Scientist: An arginine on a loop of the target, PduH from Pseudonocardiaceae, offers a positive charge beside a stretch of leucines and prolines. A 65-residue minibinder is modelled against that site.

The target is: MSHPGPASAPEPPSVVVGHHPDLPDPVLREVLAGAEEEGVPVTTWPDPDAVGGTDGVVALAHRAAQRSRLDVGVGIDADGSVVVHHTTLPADRPAFTEPGPGPAVPAGPEGTGDRPHGRRAGAAAARVVTGLPLPGPAGARP

The starting binder is: PYEAVEAKLPPEDRRRFIRFARRNEREFLRVYRDHVNSGMAEDVAETLAAHYIGQEFKEYMRALQ

Folding the sequences together gives this model.
Amino acid sequence: MSHPGPASAPEPPSVVVGHHPDLPDPVLREVLAGAEEEGVPVTTWPDPDAVGGTDGVVALAHRAAQRSRLDVGVGIDADGSVVVHHTTLPADRPAFTEPGPGPAVPAGPEGTGDRPHGRRAGAAAARVVTGLPLPGPAGARP
Amino acid sequence: PYEAVEAKLPPEDRRRFIRFARRNEREFLRVYRDHVNSGMAEDVAETLAAHYIGQEFKEYMRALQ
């Protein structure tokens, strides 16, 4: 009845989450949770070539998108900055950015406002796949 | 706005896609507007909304088979 081979090659298409080797684990977990709450499969990709800084995380997200059969990639750098990208966008034009909380954030994820850091970016990645609106904190509505 | 989407389609599907996209113009605009209102740059929103319509077309074509 059940296939015993989850080790079998065929896996569902997924958003790819590329991450810096030194990224904080809670951010990765929240990104994954955000996408999974929207019903979109996600796969992690630790990229040994990842570099820090703004340009590095955007490039990482774009490379992750190129590996995704859903055309959506997420990059997470060591500071916890999260970027959502897409194969159809120019490399310097990501779809969504959630800047990292910084090293001085003392509380855990529940202490960073309404939502844990990374959760919105994960949901945003899934919603780019599904075509739904990205989660706030966008400006005032028209 | 559909140039990249059309380029990835088999040539025999492109005319059908154009017709599909016209029928779904309101959905394109809704997705586009929602992306812009969420803070996305207009060129990014346009590209992603067009891609979304392309994905809807692929599902529509799959359902016909």
């Amino acid at each position: 009845m059940s296939h015993p081979g989850p080790a079998s090659a065929p896996e569902p298409p997924s958003v790819v989450v590329g991450h810096h080797p030194d990224l904080p684990d809670p951010v990765l977990r929240e990104v994954l949770a955000g996408a999974e709450e929207e019903g979109v499969p996600v796969t992690t990709w630790p990229d040994p070539d990842a570099v820090g800084g703004t340009d590095g995380v955007v490039a990482l997200a774009h490379r992750a998108a190129q590996r995704s059969r859903l055309d959506v990639g997420v990059g997470i750098d060591a500071d916890g900055s999260v970027v959502v990208h897409h194969t159809t966008l120019p490399a310097d034009r990501p779809a969504f950015t959630e800047p990292g909380p910084g090293p001085a954030v003392p509380a855990g994820p529940e202490g960073t406002g309404d939502r844990p850091h990374g959760r919105r970016a994960g949901a945003a990645a899934a919603r780019v796949v599904t075509g739904l609106p990205l989660p706030g904190p966008a400006g005032a509505r028209p | 706005p559909y140039e990249a989407v059309e380029a990835k389609l088999p040539p025999e599907d492109r005319r059908r896609f154009i017709r599909f996209a016209r029928r779904n113009e309101r959905e394109f605009l809704r997705v586009y507007r929602d992306h812009v209102n969420s803070g996305m740059a207009e060129d990014v929103a346009e590209t992603l909304a067009a891609h979304y319509i392309g994905q809807e077309f692929k599902e529509y074509m799959r359902a016909l088979q």

How do they meet?

Colleague: That arginine, target Arg93, faces the binder's third helix, as do target His86, Thr88 and Leu89. The second helix lies by target Pro133 and Leu134. Every structure and binding effect here comes from computational prediction, not measurement.

Scientist: The first step is D34L. Binder Asp34, in the second helix, rests against target Pro133. What happens?

Colleague: It ranks worse than the start. The variant has no reliable pose, so contacts cannot explain why.

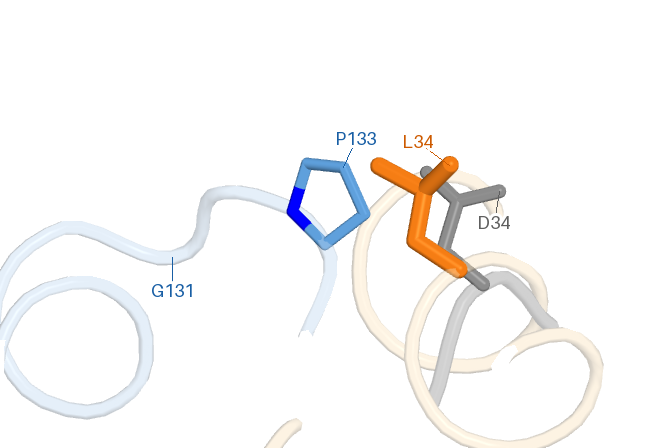
D34L near target Gly131 and Pro133, with the old side chain gray, the new one orange and target residues blue. Dashes in these pictures mark polar contacts in a single prediction; the discussion ignores those that don't recur across predictions.

Scientist: What about D43Y? Binder Asp43, in the third helix, forms a salt bridge with target Arg93.

Colleague: That is a predicted loss. The placement becomes uncertain, but tyrosine lacks the negative charge, which probably matters opposite arginine.

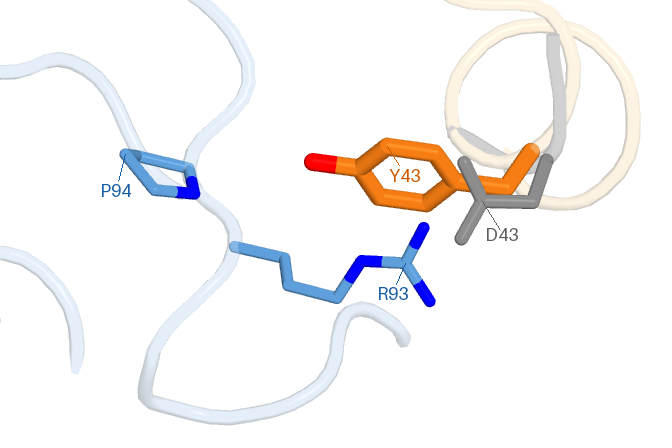
D43Y beside target Arg93 and Pro94.

Scientist: Binder His35, in the second helix, only grazes target Leu132 and Leu134. What does H35R do?

Colleague: Computed binding goes up sharply, making this the running best. Arg35 hydrogen-bonds to the backbone of target Arg127 and lies against Leu134, though binder Leu48 loses touch with target Val128. Arginine's length probably reaches a backbone oxygen that histidine cannot.

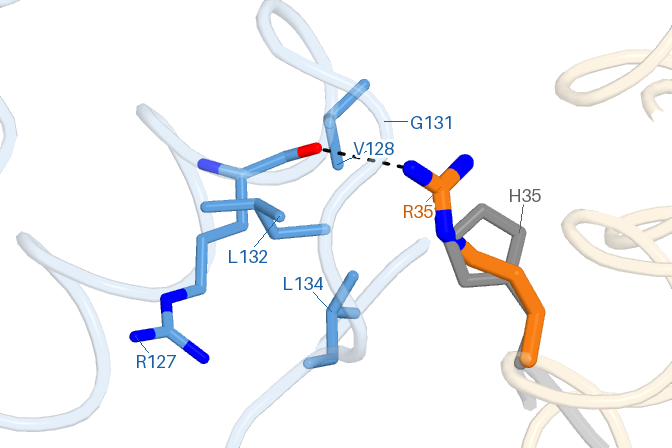
H35R among target Arg127, Val128, Gly131, Leu132 and Leu134.

Scientist: And H51P? Binder His51, in the third helix, hydrogen-bonds to target Asp71 and touches His86 and Thr88.

Colleague: It is expected to be a far weaker binder. No dependable pose emerges. Proline removes the hydrogen-bonding ring and may also distort the helix.

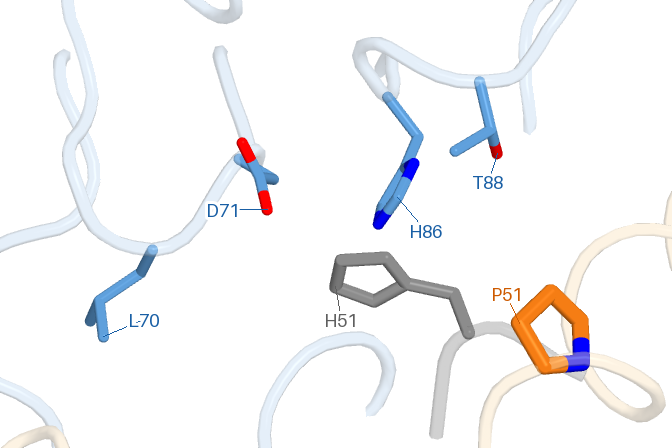
H51P with target Leu70, Asp71, His86 and Thr88.

Scientist: E25R reverses a charge in the binder's second helix, where Glu25 has no lasting target contact. Does it register?

Colleague: It ranks about the same and is not kept. Arg25 finds no regular partner either, suggesting that charge here matters little.

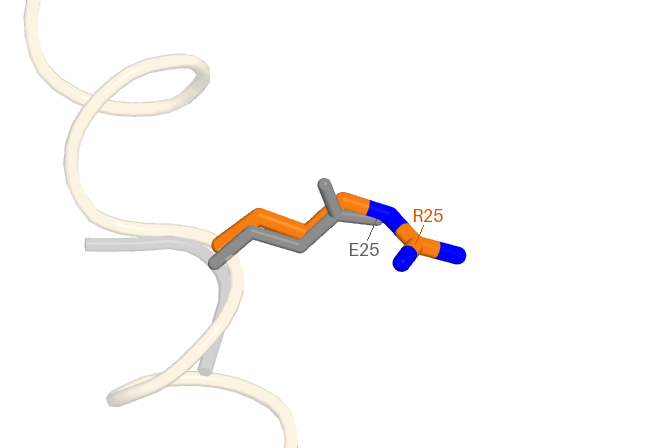
E25R, with no target residue close enough to draw.

Scientist: In the running best, binder Met40 sits in a loop against target Ala95. How does M40L fare?

Colleague: Computed binding goes down. Leucine still touches Ala95, and binder Arg35 adds a hydrogen bond to the backbone of target Leu132, so the contacts leave the loss unexplained.

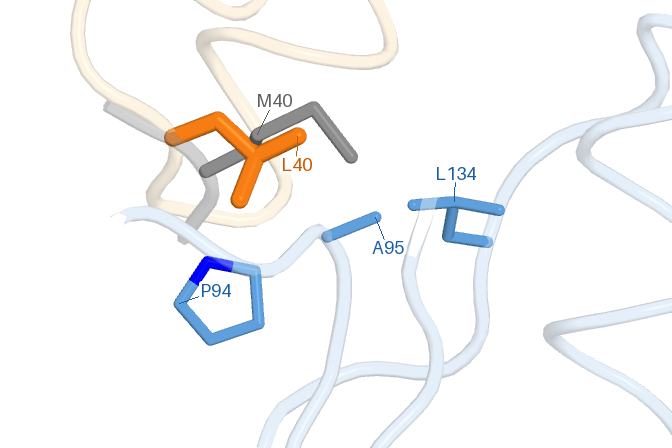
M40L near target Pro94, Ala95 and Leu134.

Scientist: Binder Leu48, in the third helix, nestles against target His86 and Leu89. What comes of L48K?

Colleague: A large predicted loss, with no trustworthy pose. Putting a charge into this largely nonpolar contact is probably costly.

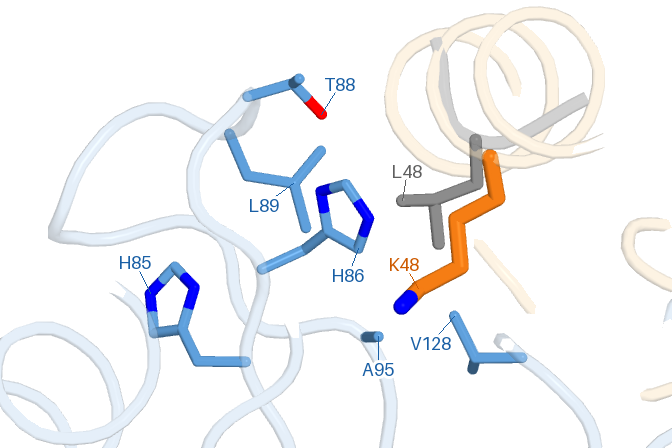
L48K laid onto the earlier design's pose, with target His85, His86, Thr88, Leu89, Ala95 and Val128.

Scientist: D43F returns to the binder aspartate paired with target Arg93. What is the result?

Colleague: It ranks worse. Phe43 leans on target Pro90, and binder Arg35 bonds to the backbone of target Leu132, but apparently neither makes up for the salt bridge.

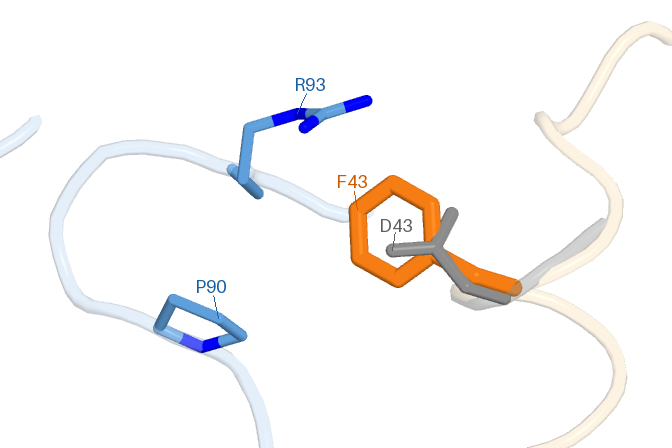
D43F beside target Pro90 and Arg93.

Scientist: Binder Glu27, in the second helix, makes no persistent target contact. What about E27L?

Colleague: This replacement is expected to enhance affinity, and it joins H35R in the running best. Leu27 has no stable target contact either, so the interface offers no explanation. An effect on the binder's own fold is one possibility.

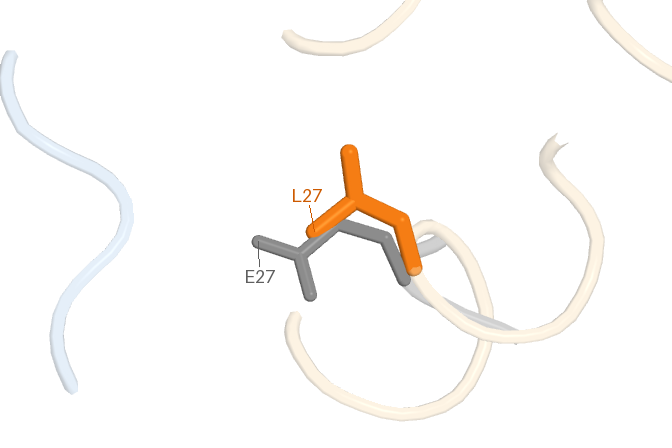
E27L, with no target residue near enough to show.

Scientist: Binder Ser38, in the second helix, hydrogen-bonds to the backbone of target Leu134. What does S38Y do?

Colleague: It ranks far worse. Tyrosine touches target Phe96, Arg120, Ala124, Leu134 and Pro135 and hydrogen-bonds to Arg120. Binder Asp34 picks up a bond to the Leu134 backbone, but serine's is gone, and binder Val44 leaves target Arg93. The bulky ring may shift the binder's seating, so more contacts need not mean a better fit.

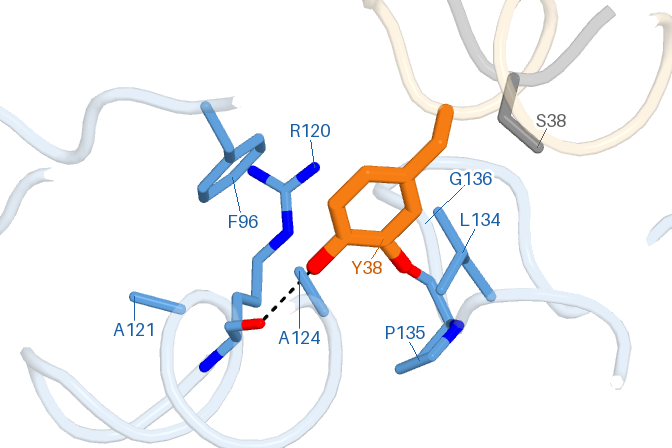
S38Y among target Phe96, Arg120, Ala124, Leu134 and Pro135.

Scientist: And T47H? Binder Thr47, in the third helix, lies against target Thr88 and Leu89.

Colleague: Computed binding goes down steeply. His47 keeps both contacts and hydrogen-bonds to Thr88, and binder Arg35 and Ser38 gain contacts too. However, binder His51 loses target Asp71 and Thr88. The larger residue probably displaces His51, one helical turn away.

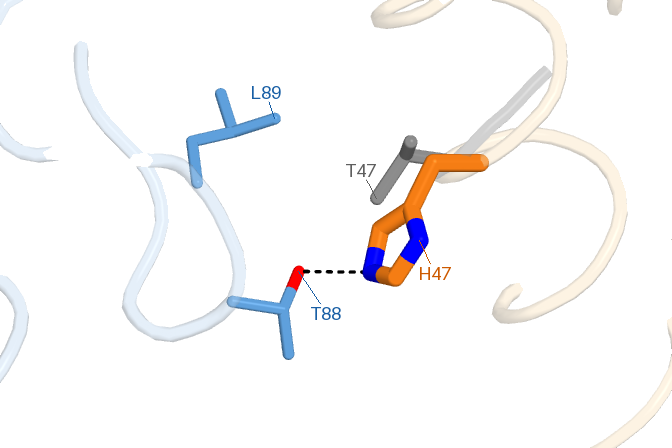
T47H against target Thr88 and Leu89.

Scientist: L48I puts an isomer in place of the binder leucine touching target His86 and Leu89. How does it compare?

Colleague: It is expected to reduce affinity greatly. Isoleucine keeps those contacts and adds target Val128, while binder Arg35 bonds to the backbone of target Leu132. None of that explains the loss, though branching nearer the backbone may suit the helix or its packing poorly.

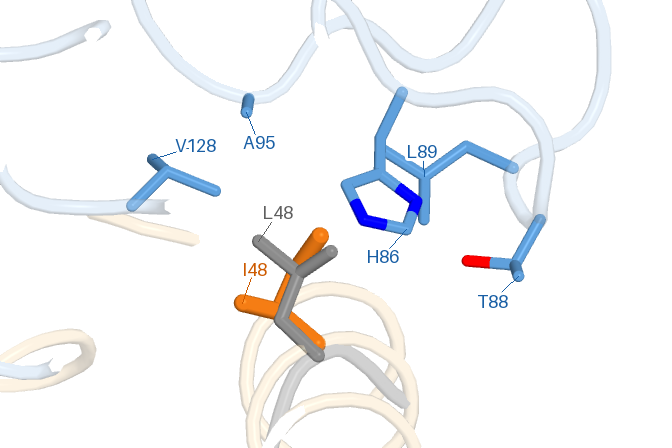
L48I with target His86, Thr88, Leu89, Ala95 and Val128.

Scientist: Binder Val44, early in the third helix, touches target Leu89 and Arg93. What follows from V44P?

Colleague: A predicted loss. Proline retains only Leu89, and binder His51 parts from target Asp71, although binder Ser38 gains packing against target Leu134. Proline may alter how the whole helix lies.

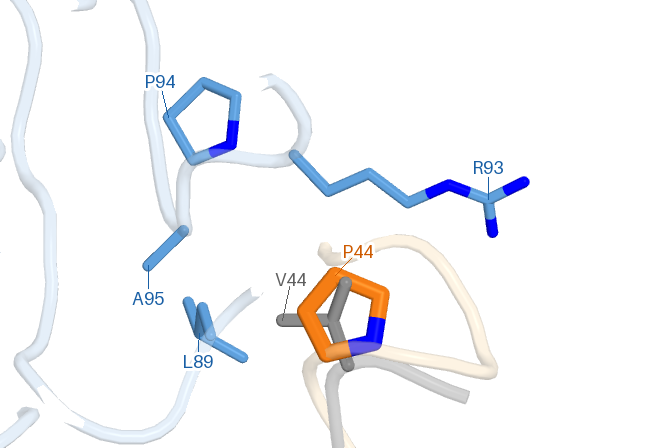
V44P near target Leu89, Arg93, Pro94 and Ala95.

Scientist: D43N turns the binder's acid opposite target Arg93 into an amide. What then?

Colleague: It is expected to be a weaker binder. Asn43 hardly reaches Arg93, and binder Val44 loses that residue too, while binder Arg35 gains the bond to target Leu132. Since asparagine is close to aspartate in size, the missing charge is the likely link with the tyrosine and phenylalanine results.

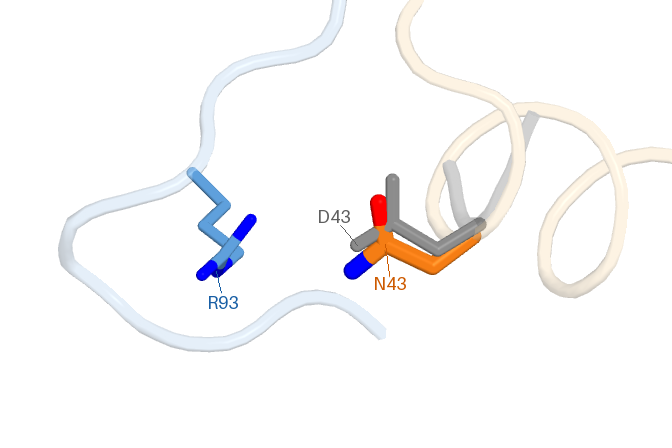
D43N beside target Arg93.

Scientist: What of N37D? Binder Asn37, in the second helix, has no consistent target partner.

Colleague: Computed binding is essentially unchanged, and the running best stands. Asp37 also lacks a partner, which probably explains the indifference.

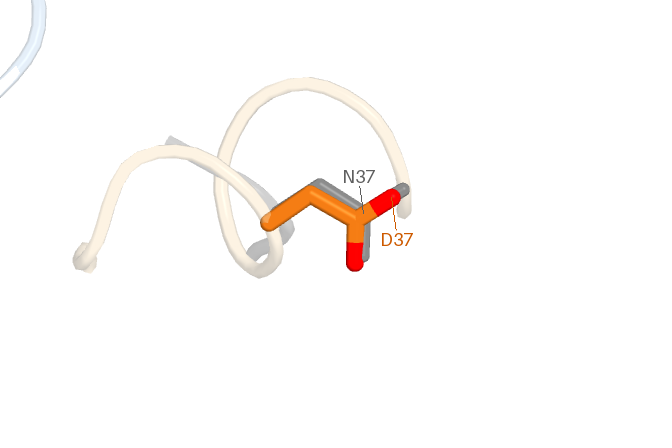
N37D, with no target residue within drawing distance.

Scientist: Binder Ala4, in the first helix, makes no sustained target contact. How does A4Q turn out?

Colleague: It brings a predicted gain and is carried forward with H35R and E27L. Gln4 rests on target Thr88 and hydrogen-bonds to its backbone. The longer side chain seems to give the first helix its own foothold.

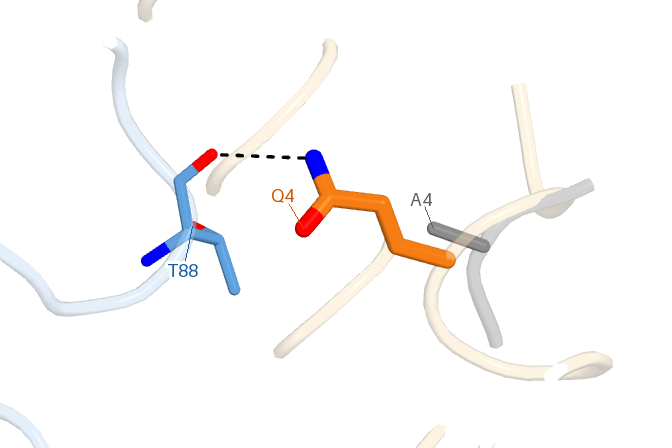
A4Q beside target Thr88.

Scientist: Binder Arg35 now hydrogen-bonds to the backbones of target Arg127 and Val128 and touches Gly131 and Leu134. What does R35K do?

Colleague: It ranks far worse. Lysine only brushes that region, without those bonds. Binder His51 also loses target Asp71, and binder Gln4 its packing against target Thr88. Positive charge alone seems insufficient: arginine's broad guanidinium group can span backbone oxygens in a way that lysine and histidine apparently cannot here.

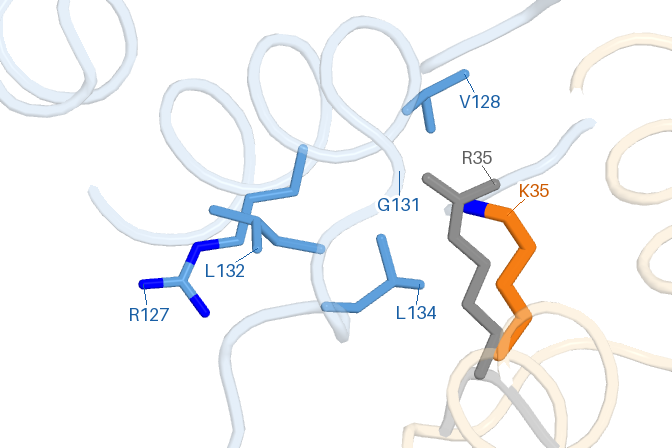
R35K among target Arg127, Val128, Gly131, Leu132 and Leu134.

Scientist: And Q4E, at the binder glutamine bonded to the backbone of target Thr88?

Colleague: Computed binding goes down. Glu4 scarcely meets Thr88. Binder Tyr52 gains a bond to the backbone of target Thr130, but binder Arg35 and Met40 lose target Gly131 and Leu134, respectively. Glutamine probably donates a hydrogen bond that neither glutamate nor alanine can supply.

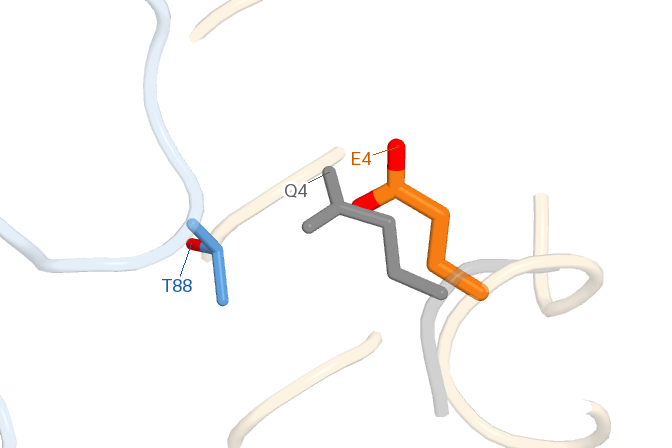
Q4E beside target Thr88.

Scientist: Which design is best overall?

Colleague: The one carrying A4Q, E27L and H35R. It ranks far better than the start, and its interface is predicted with confidence.

Its sequence is: PYEQVEAKLPPEDRRRFIRFARRNERLFLRVYRDRVNSGMAEDVAETLAAHYIGQEFKEYMRALQ

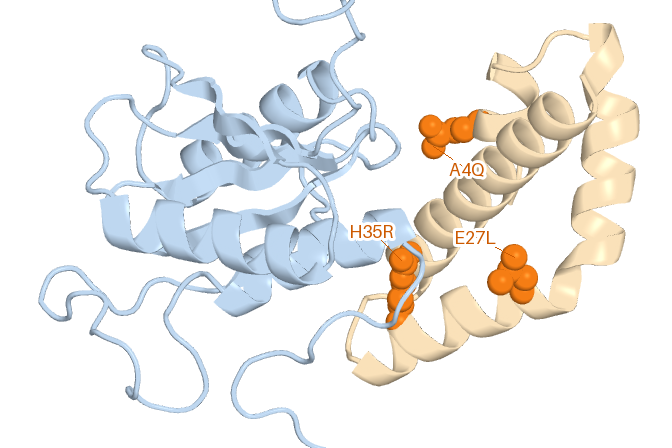
The final complex, with the target pale blue, the binder pale orange and the side chains changed by A4Q, E27L and H35R as orange spheres.

Scientist: So what does this target want from a binder?

Colleague: The predictions favor hydrogen bonds to its backbone: arginine at binder position 35 for target Arg127 and Val128, glutamine at 4 for Thr88, and a small serine at 38 for Leu134. Along the third helix, they favor aspartate at 43 opposite target Arg93 and histidine at 51 opposite Asp71, with binder Val44, Thr47 and Leu48 fitted around target Leu89. Binder Asp34, Met40 and Leu27 are also preferred over the alternatives tried, for less clear reasons.

They disfavor proline in the third helix, losing the charge at 43, bulky rings at 38 or 47, and lysine at 48. Even close substitutes fare poorly in the predictions: lysine at 35, isoleucine at 48 and glutamate at 4.